# Nanobody changes against a Flavobacterium HTH cro/C1-type domain-containing protein

Target, the HTH cro/C1-type domain-containing protein from Flavobacterium: MSTTKKIYKINNYICEFIRTNWFKPGDSNDKLAAFFVVHDSIIAKIKSADNYNIPVHTLSKICYYKEITLSDFFKILEKEYGEKLYEDYFEEKK

Starting nanobody, numbered sequentially along the chain: DVQLVESGGGSVQAGGSLRLSCAASGKLSDKFSMGWFRQAPGKEREGVAAGYPSYGLIYYADSVKGRFTVSLDNAENTVYLQMNSLKPEDTALYYCAATNEIGGRLFRPKRYDYWGQGTQVTVSS

The predicted pose of the binder on its target:
């Protein structure tokens, strides 16, 4: 069995953007899950800073409730992180 | 707190140009959004341009598209509205508005936390 985990940089930057811009300090996972209409475990994964390969449908839902299009979200993300978004992955031991 | 001060309004003949400035004092985030709105006498306040100047992502009302351009001077913390090919129907009190949040409907006035006092633009035929 593999003891390594792929870390996809774009997923890290997506989650970092979401938690730093759309999660306020002190917001409970239950409150955020209710707002974005996702399971609270998804909120916990986004908060963790480590590695969540966020599904496109989950990202779409988050952007929907923030009333921003996916195209604008990614334009902003590209300006924020630049070429880092197009770096692939590295492996990390579990 | 953020305070916004518009300047650059005035009178001009149709076909002319003006550049409005919106100087911000206080801390606007690099991720701020802004809108330029206008209100003519007896009319509802309407958005003319809005978006995220730091990202170069600006949307325009159809009535001003191709004639108006928003730009940002980061060093002076100032957003500009360049208005070319002005028409008498552009006559209005022009406001800048801003908020530090990403998301929401850019052309809705209620979206914005900070508002300037407005600057008058008058275009004579």
């Amino acid at each position: 069995m593999s003891t390594t985990k792929k870390i996809y940089k774009i997923n890290n930057y997506i989650c970092e953007f979401i938690r730093t811009n759309w999660f306020k300090p002190g917001d409970s996972n239950d409150k955020l899950a209710a707002f974005f209409v996702v399971h609270d475990s998804i909120i916990a994964k986004i908060k963790s800073a480590d590695n969540y390969n966020i599904p496109v449908h989950t990202l779409s839902k988050i952007c929907y409730y923030k009333e921003i299009t996916l195209s604008d979200f990614f334009k902003i993300l590209e300006k924020e992180y630049g070429e880092k978004l197009y770096e692939d992955y590295f492996e990390e031991k579990k | 707190d953020v305070q916004l001060v518009e300047s650059g309004g005035g009178s001009v003949q149709a076909g002319g140009s003006l550049r409005l400035s919106c100087a911000a004092s206080g801390k606007l985030s690099d991720k701020f959004s802004m809108g330029w709105f206008r209100q003519a006498p007896g009319k509802e306040r309407e958005g003319v341009a809005a978006g995220y100047p730091s990202y170069g992502l600006i949307y325009y009302a159809d009535s001003v598209k191709g004639r108006f351009t928003v730009s940002l001077d980061n060093a002076e913390n100032t957003v500009y509205l360049q208005m070319n090919s002005l028409k008498p129907e552009d006559t209005a009190l022009y406001y800048c508005a801003a908020t530090n949040e990403i998301g929401g409907r850019l052309f809705r006035p209620k979206r914005y936390d900070y508002w300037g006092q407005g600057t008058q633009v008058t275009v004579s035929s």

All structures and binding effects described here were predicted by computation, not measured.

## Step 1: Tyr52 to Trp, Leu57 to Phe

Changing the binder's Tyr52 to Trp and Leu57 to Phe, both in CDR2, gave a predicted loss against the starting design. Tyr52 had rested on the target's helical Ile76, and Leu57 on its Asp72, Lys75 and Ile76. The variant could not be placed reliably, perhaps because larger rings crowded this helix.

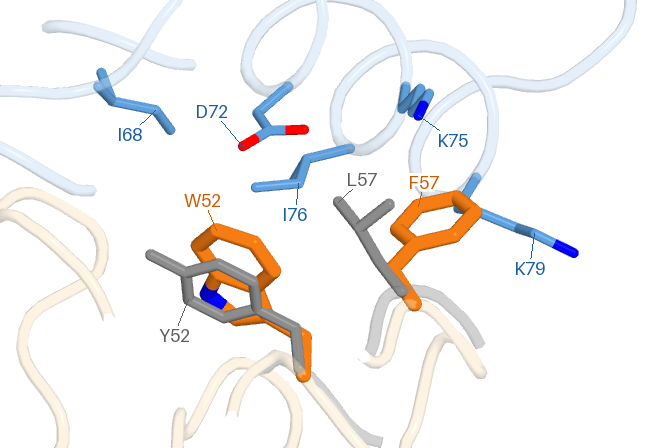
Tyr52 to Trp and Leu57 to Phe near target Asp72, Lys75 and Ile76, with old side chains gray, new ones orange and target residues blue. Each close-up shows one of several predicted models, with close polar atoms joined by dashes; the text follows the consensus of the predictions, so the two can differ.

## Step 2: Tyr55 to His, Arg105 to Ala

The modelled interface deteriorated with Tyr55 to His in CDR2 and Arg105 to Ala in CDR3. Histidine kept tyrosine's packing on target Ile76 and Lys79 but lost its hydrogen bond to Glu80, plausibly through shorter reach. Position 105 only grazed target Glu67 either way. Binder Arg108 gained a salt bridge to Glu67, while binder Asp30 came near the like-charged Glu80.

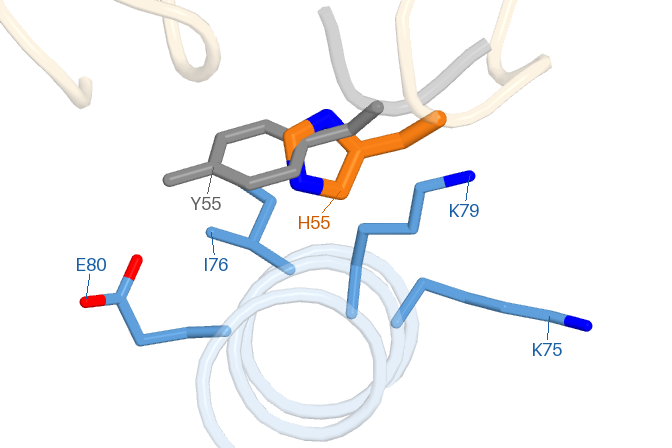
Tyr55 to His beside target Ile76, Lys79 and Glu80.

## Step 3: Leu57 to Tyr, Gly104 to Lys

Leu57 to Tyr with Gly104 to Lys produced a large predicted loss. Leucine had lain against the target helix, and the backbone of Gly104, in CDR3, had hydrogen-bonded to that of target Lys66 and Glu67. No dependable binding arrangement emerged; added bulk at either site may have prevented a close approach.

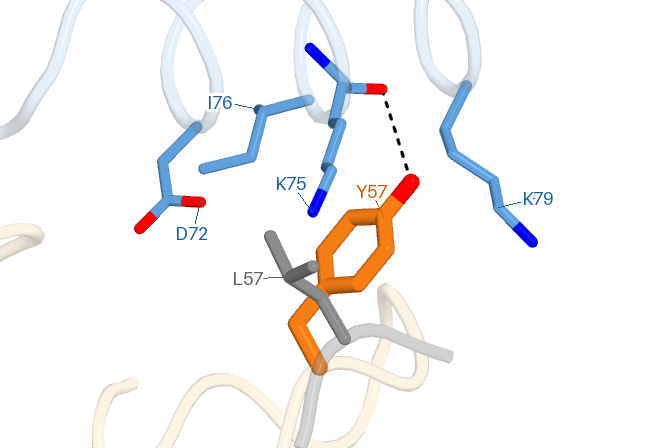
Leu57 to Tyr beside target Asp72, Lys75 and Ile76.

## Step 4: Asp30 to Tyr, Arg105 to Glu

Asp30 to Tyr in CDR1 and Arg105 to Glu brought a predicted gain, and this variant became the running best. Asp30 had made no stable contact, whereas Tyr30 packed against target Glu80 and hydrogen-bonded to it. A neutral donor probably suits that carboxylate better than another acid does.

Glu105 put a like charge near target Glu67, which arginine had only brushed. Elsewhere in the binder, Arg108 gained a salt bridge to Glu67 and Lys31 lost its bridge to Glu80. Neither change can be credited alone.

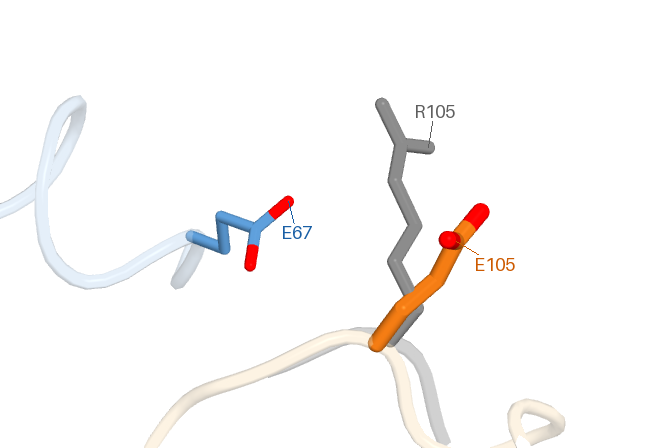
Arg105 to Glu beside target Glu67.

## Step 5: Tyr52 to Asn, Tyr55 to Ser

With Tyr52 to Asn and Tyr55 to Ser, the modelled interface deteriorated sharply. Between them, the rings had covered target Ile76 and Lys79 and supplied a hydrogen bond to Glu80. The variant had no reliable placement, suggesting that small polar side chains could not replace that surface.

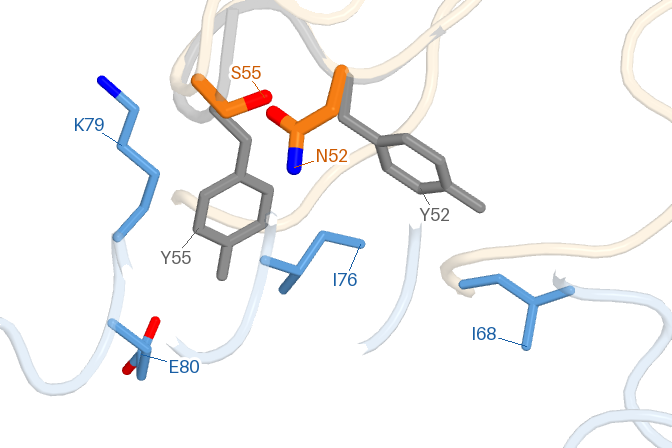
Tyr52 to Asn and Tyr55 to Ser, laid onto the earlier design's pose, near target Ile76, Lys79 and Glu80.

## Step 6: Ser54 to Tyr

Ser54 to Tyr, alone in CDR2, yielded a predicted gain and joined the running best. Serine had lacked a steady partner; tyrosine lay against target Lys79, and binder Ile102 picked up packing on target Asn21. Lysine's long hydrocarbon stem offers a surface for an aromatic ring, which may explain the benefit.

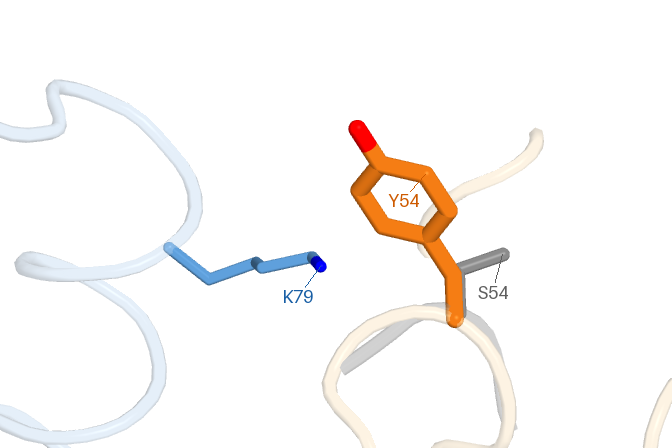
Ser54 to Tyr beside target Lys79.

## Step 7: Tyr30 to Lys, Ile102 to Val

A large predicted loss followed Tyr30 to Lys and, in CDR3, Ile102 to Val. Despite its complementary charge, Lys30 kept none of tyrosine's contact with target Glu80. The shorter valine retained target Phe17 and the backbone hydrogen bond to Trp22 but left Asn21. Binder Lys31 traded its hydrogen bond to Asn21 for packing on Phe17 and Asn21 and a salt bridge to Glu80.

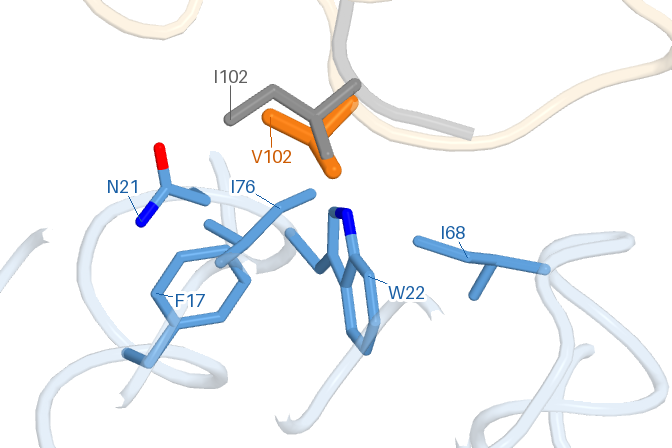
Ile102 to Val among target Phe17, Asn21 and Trp22.

## Step 8: Lys31 to Tyr, Leu57 to Tyr

The modelled interface deteriorated greatly on changing Lys31 to Tyr in CDR1 and Leu57 to Tyr. Lys31 had hydrogen-bonded to target Asn21, and Leu57 had sat against the target helix. As with both earlier variants carrying a ring at 57, no trustworthy pose resulted. That points to crowding, although each carried a second change.

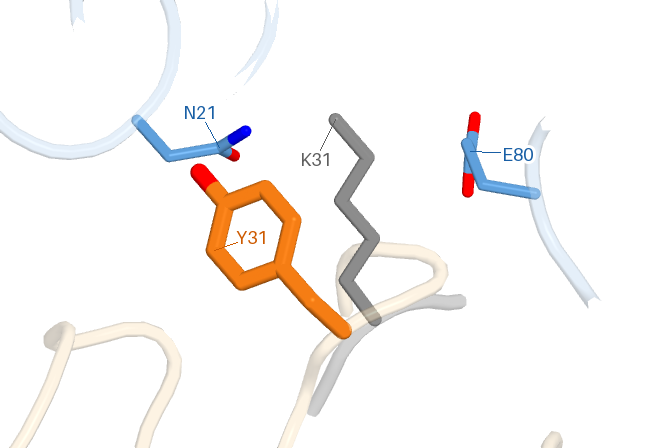
Lys31 to Tyr, laid onto the earlier design's pose, near target Asn21 and Glu80.

## Step 9: Tyr52 to Leu

On its own, Tyr52 to Leu gave a predicted loss. Tyr52 by now only skimmed target Ile76, as did leucine, but binder Ile102 lost its packing on target Phe17. The tyrosine may therefore have helped indirectly, by supporting CDR3.

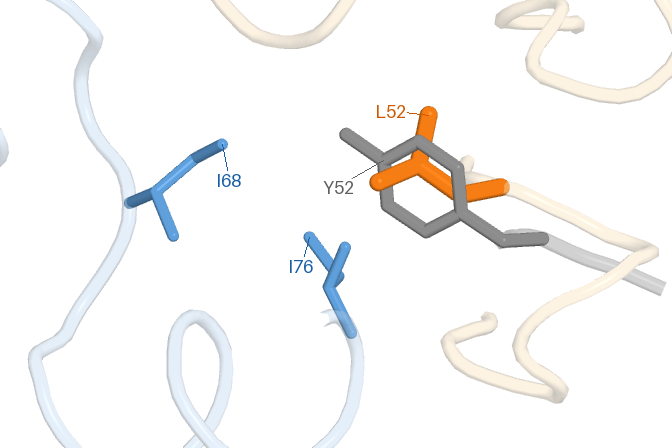
Tyr52 to Leu near target Ile68 and Ile76.

## Step 10: Tyr52 to Trp, Tyr54 to Leu

Pairing Tyr52 to Trp with Tyr54 to Leu caused a large predicted loss. Tryptophan packed more fully on target Ile76, but Leu54 gave up the contact with target Lys79. Binder Ile102 lost its backbone hydrogen bond to target Trp22. The added packing and a restored salt bridge from binder Lys31 to target Glu80 apparently could not compensate.

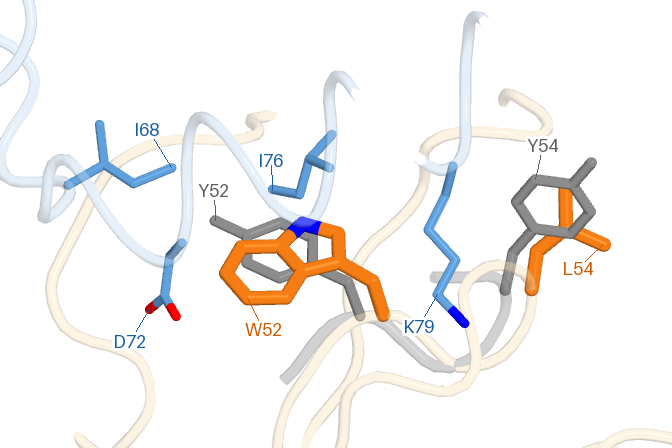
Tyr52 to Trp and Tyr54 to Leu near target Ile76 and Lys79.

## Step 11: Tyr54 to Asn

Tyr54 to Asn made the modelled interface deteriorate. The small amide did not hold target Lys79 as the ring had, and binder Tyr30 lost both its packing and its hydrogen bond with target Glu80. The ring at 54 may thus have steadied neighbouring contacts too.

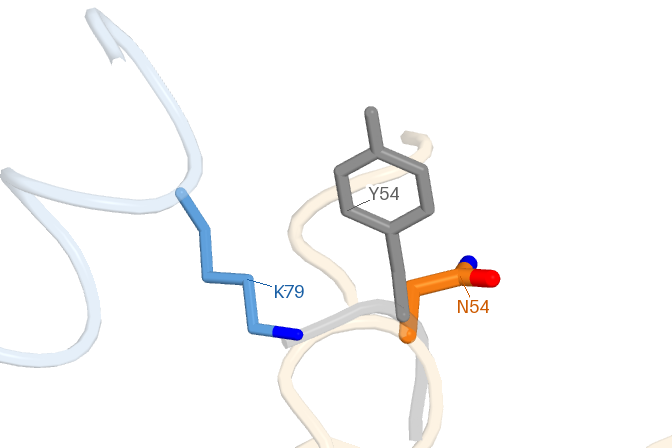
Tyr54 to Asn beside target Lys79.

## Step 12: Tyr54 to Arg, Tyr55 to Asp

Tyr54 to Arg and Tyr55 to Asp led to a large predicted loss. Both rings had leaned on target Lys79, with Tyr55 also engaging target Ile76 and Glu80. The variant's position was too uncertain to assign contacts, but arginine near Lys79 and aspartate near Glu80 could have replaced packing with repulsion.

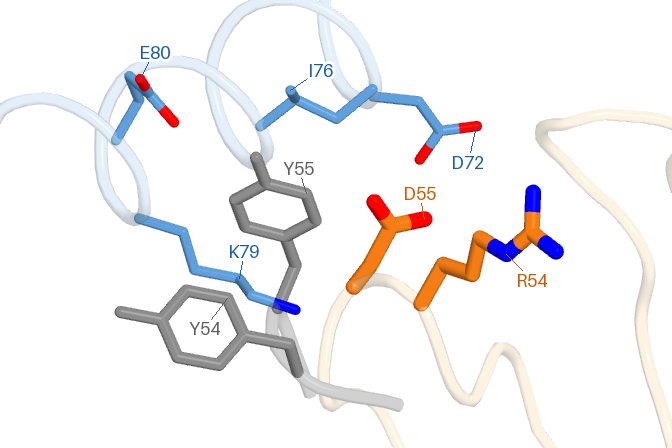
Tyr54 to Arg and Tyr55 to Asp near target Ile76, Lys79 and Glu80.

## Step 13: Leu57 to Ile, Thr99 to Ser

The modelled interface improved with Leu57 to Ile and Thr99 to Ser, and both entered the running best. Isoleucine met the same target residues as leucine: Asp72, Lys75 and Ile76. Position 99, in CDR3, had no lasting target contact before or after, and binder Ile102 lost its packing on target Asn21. These contacts do not explain the gain.

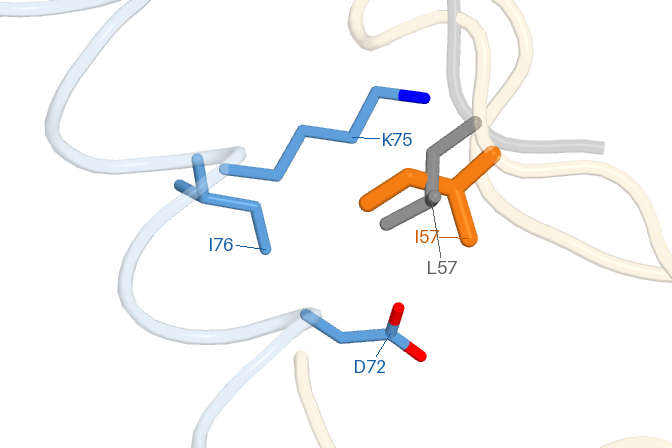
Leu57 to Ile against target Asp72, Lys75 and Ile76.

## Step 14: Tyr30 to Arg, Tyr54 to Phe

Changing Tyr30 to Arg and Tyr54 to Phe resulted in a predicted loss. Phenylalanine preserved the packing on target Lys79, while arginine, like lysine earlier, failed to take over the contacts with target Glu80. Position 30 is the likelier cause, though the changes were not separated.

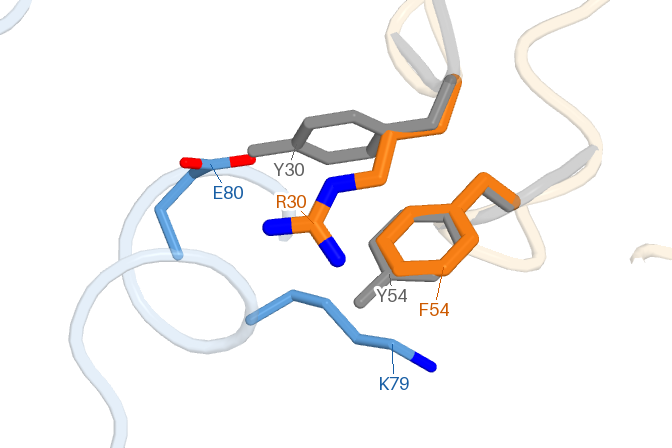
Tyr30 to Arg and Tyr54 to Phe near target Lys79 and Glu80.

## Step 15: Tyr30 to Trp, Ile102 to Pro

After Tyr30 to Trp and Ile102 to Pro, the modelled interface deteriorated severely. The binder shifted, and Trp30 lost hold of target Glu80. Proline, which has no backbone NH, sat against target Asn21 and Pro25, without isoleucine's packing on Phe17 or backbone hydrogen bond to Trp22. Binder Lys31 swapped its hydrogen bond to Asn21 for a salt bridge to Glu80.

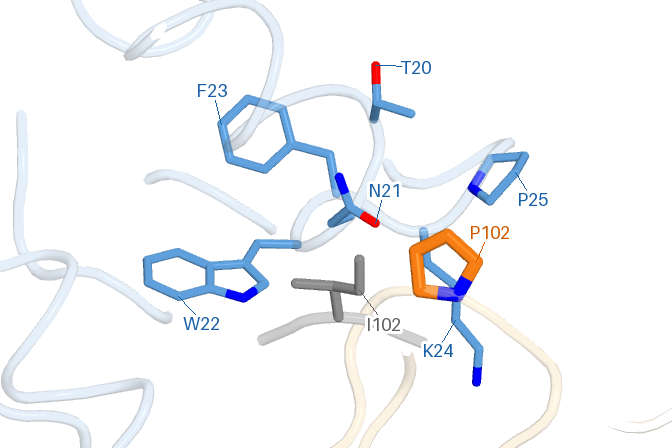
Ile102 to Pro, with the old binder laid onto the new pose, near target Asn21, Trp22 and Pro25.

## Step 16: Gly56 to Asp, Gly103 to Ala

Gly56 to Asp in CDR2 and Gly103 to Ala in CDR3 gave a large predicted loss. Position 56 kept its backbone hydrogen bond to target Lys75. Gly103 had lightly touched target Lys66, Glu67 and Ile68, while alanine brushed only Lys66. Binder Tyr59 lost its packing on target Asp72, and binder Arg108 its salt bridge to Glu67.

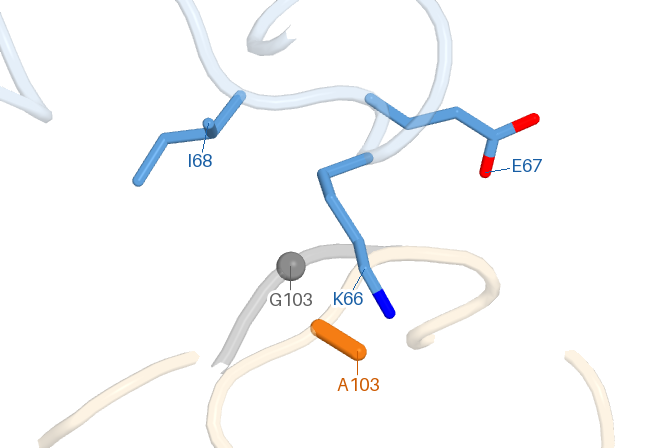
Gly103 to Ala beside target Lys66, Glu67 and Ile68.

## Step 17: Gly103 to Ala

Gly103 to Ala alone was enough for a large predicted loss. Alanine grazed target Lys66 and Glu67 but no longer Ile68, binder Glu105 pressed against the like-charged Glu67, and binder Tyr59 again lost its packing on target Asp72. The loop may need glycine's small size or unusual backbone angles here.

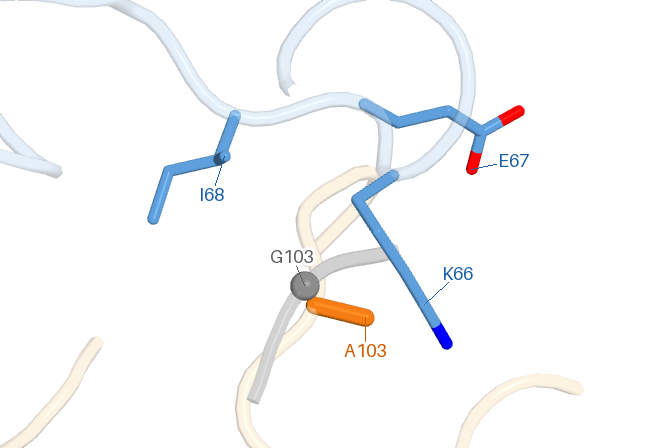
Gly103 to Ala near target Lys66, Glu67 and Ile68.

## The final design

The best design overall came from step 13 and showed a large predicted gain over the start, with moderate confidence in its modelled interface. It carried Asp30 to Tyr, Ser54 to Tyr, Leu57 to Ile, Thr99 to Ser and Arg105 to Glu.

Final sequence: DVQLVESGGGSVQAGGSLRLSCAASGKLSYKFSMGWFRQAPGKEREGVAAGYPYYGIIYYADSVKGRFTVSLDNAENTVYLQMNSLKPEDTALYYCAASNEIGGELFRPKRYDYWGQGTQVTVSS

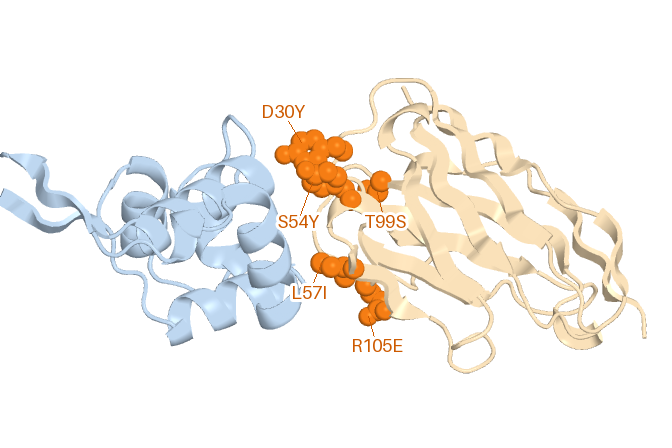
The whole final complex, with the target pale blue, the binder pale orange and side chains that differ from the start as orange spheres.

## What this target wants from a binder

Along the target helix from Asp72 to Glu80, the predictions favored tyrosines around one aliphatic residue. Binder Tyr30 and Tyr55 hydrogen-bonded to target Glu80, and binder Tyr59 to target Asp72. The rings at 54 and 55 covered target Lys79, while binder Ile57 and Tyr55 covered target Ile76. Tyrosine was also preferred at 52, despite little direct contact.

In CDR3, the predictions favored a close backbone fit, with glycines at 103 and 104 beside target Lys66 and Glu67, and binder Ile102 against target Phe17 and bonded through its backbone to Trp22. Binder Glu101 and Arg108 formed salt bridges to target Lys66 and Glu67, respectively, and Lys31 in CDR1 hydrogen-bonded to target Asn21.

Single changes argued against alanine at 103, leucine at 52 and asparagine at 54. Paired changes argued, less directly, against rings at 57, tryptophan at 52, valine or proline at 102, lysine at 104, and replacing Tyr30 or Tyr55. Opposite charge alone was a poor guide: neither lysine nor arginine at 30 engaged target Glu80 in the models.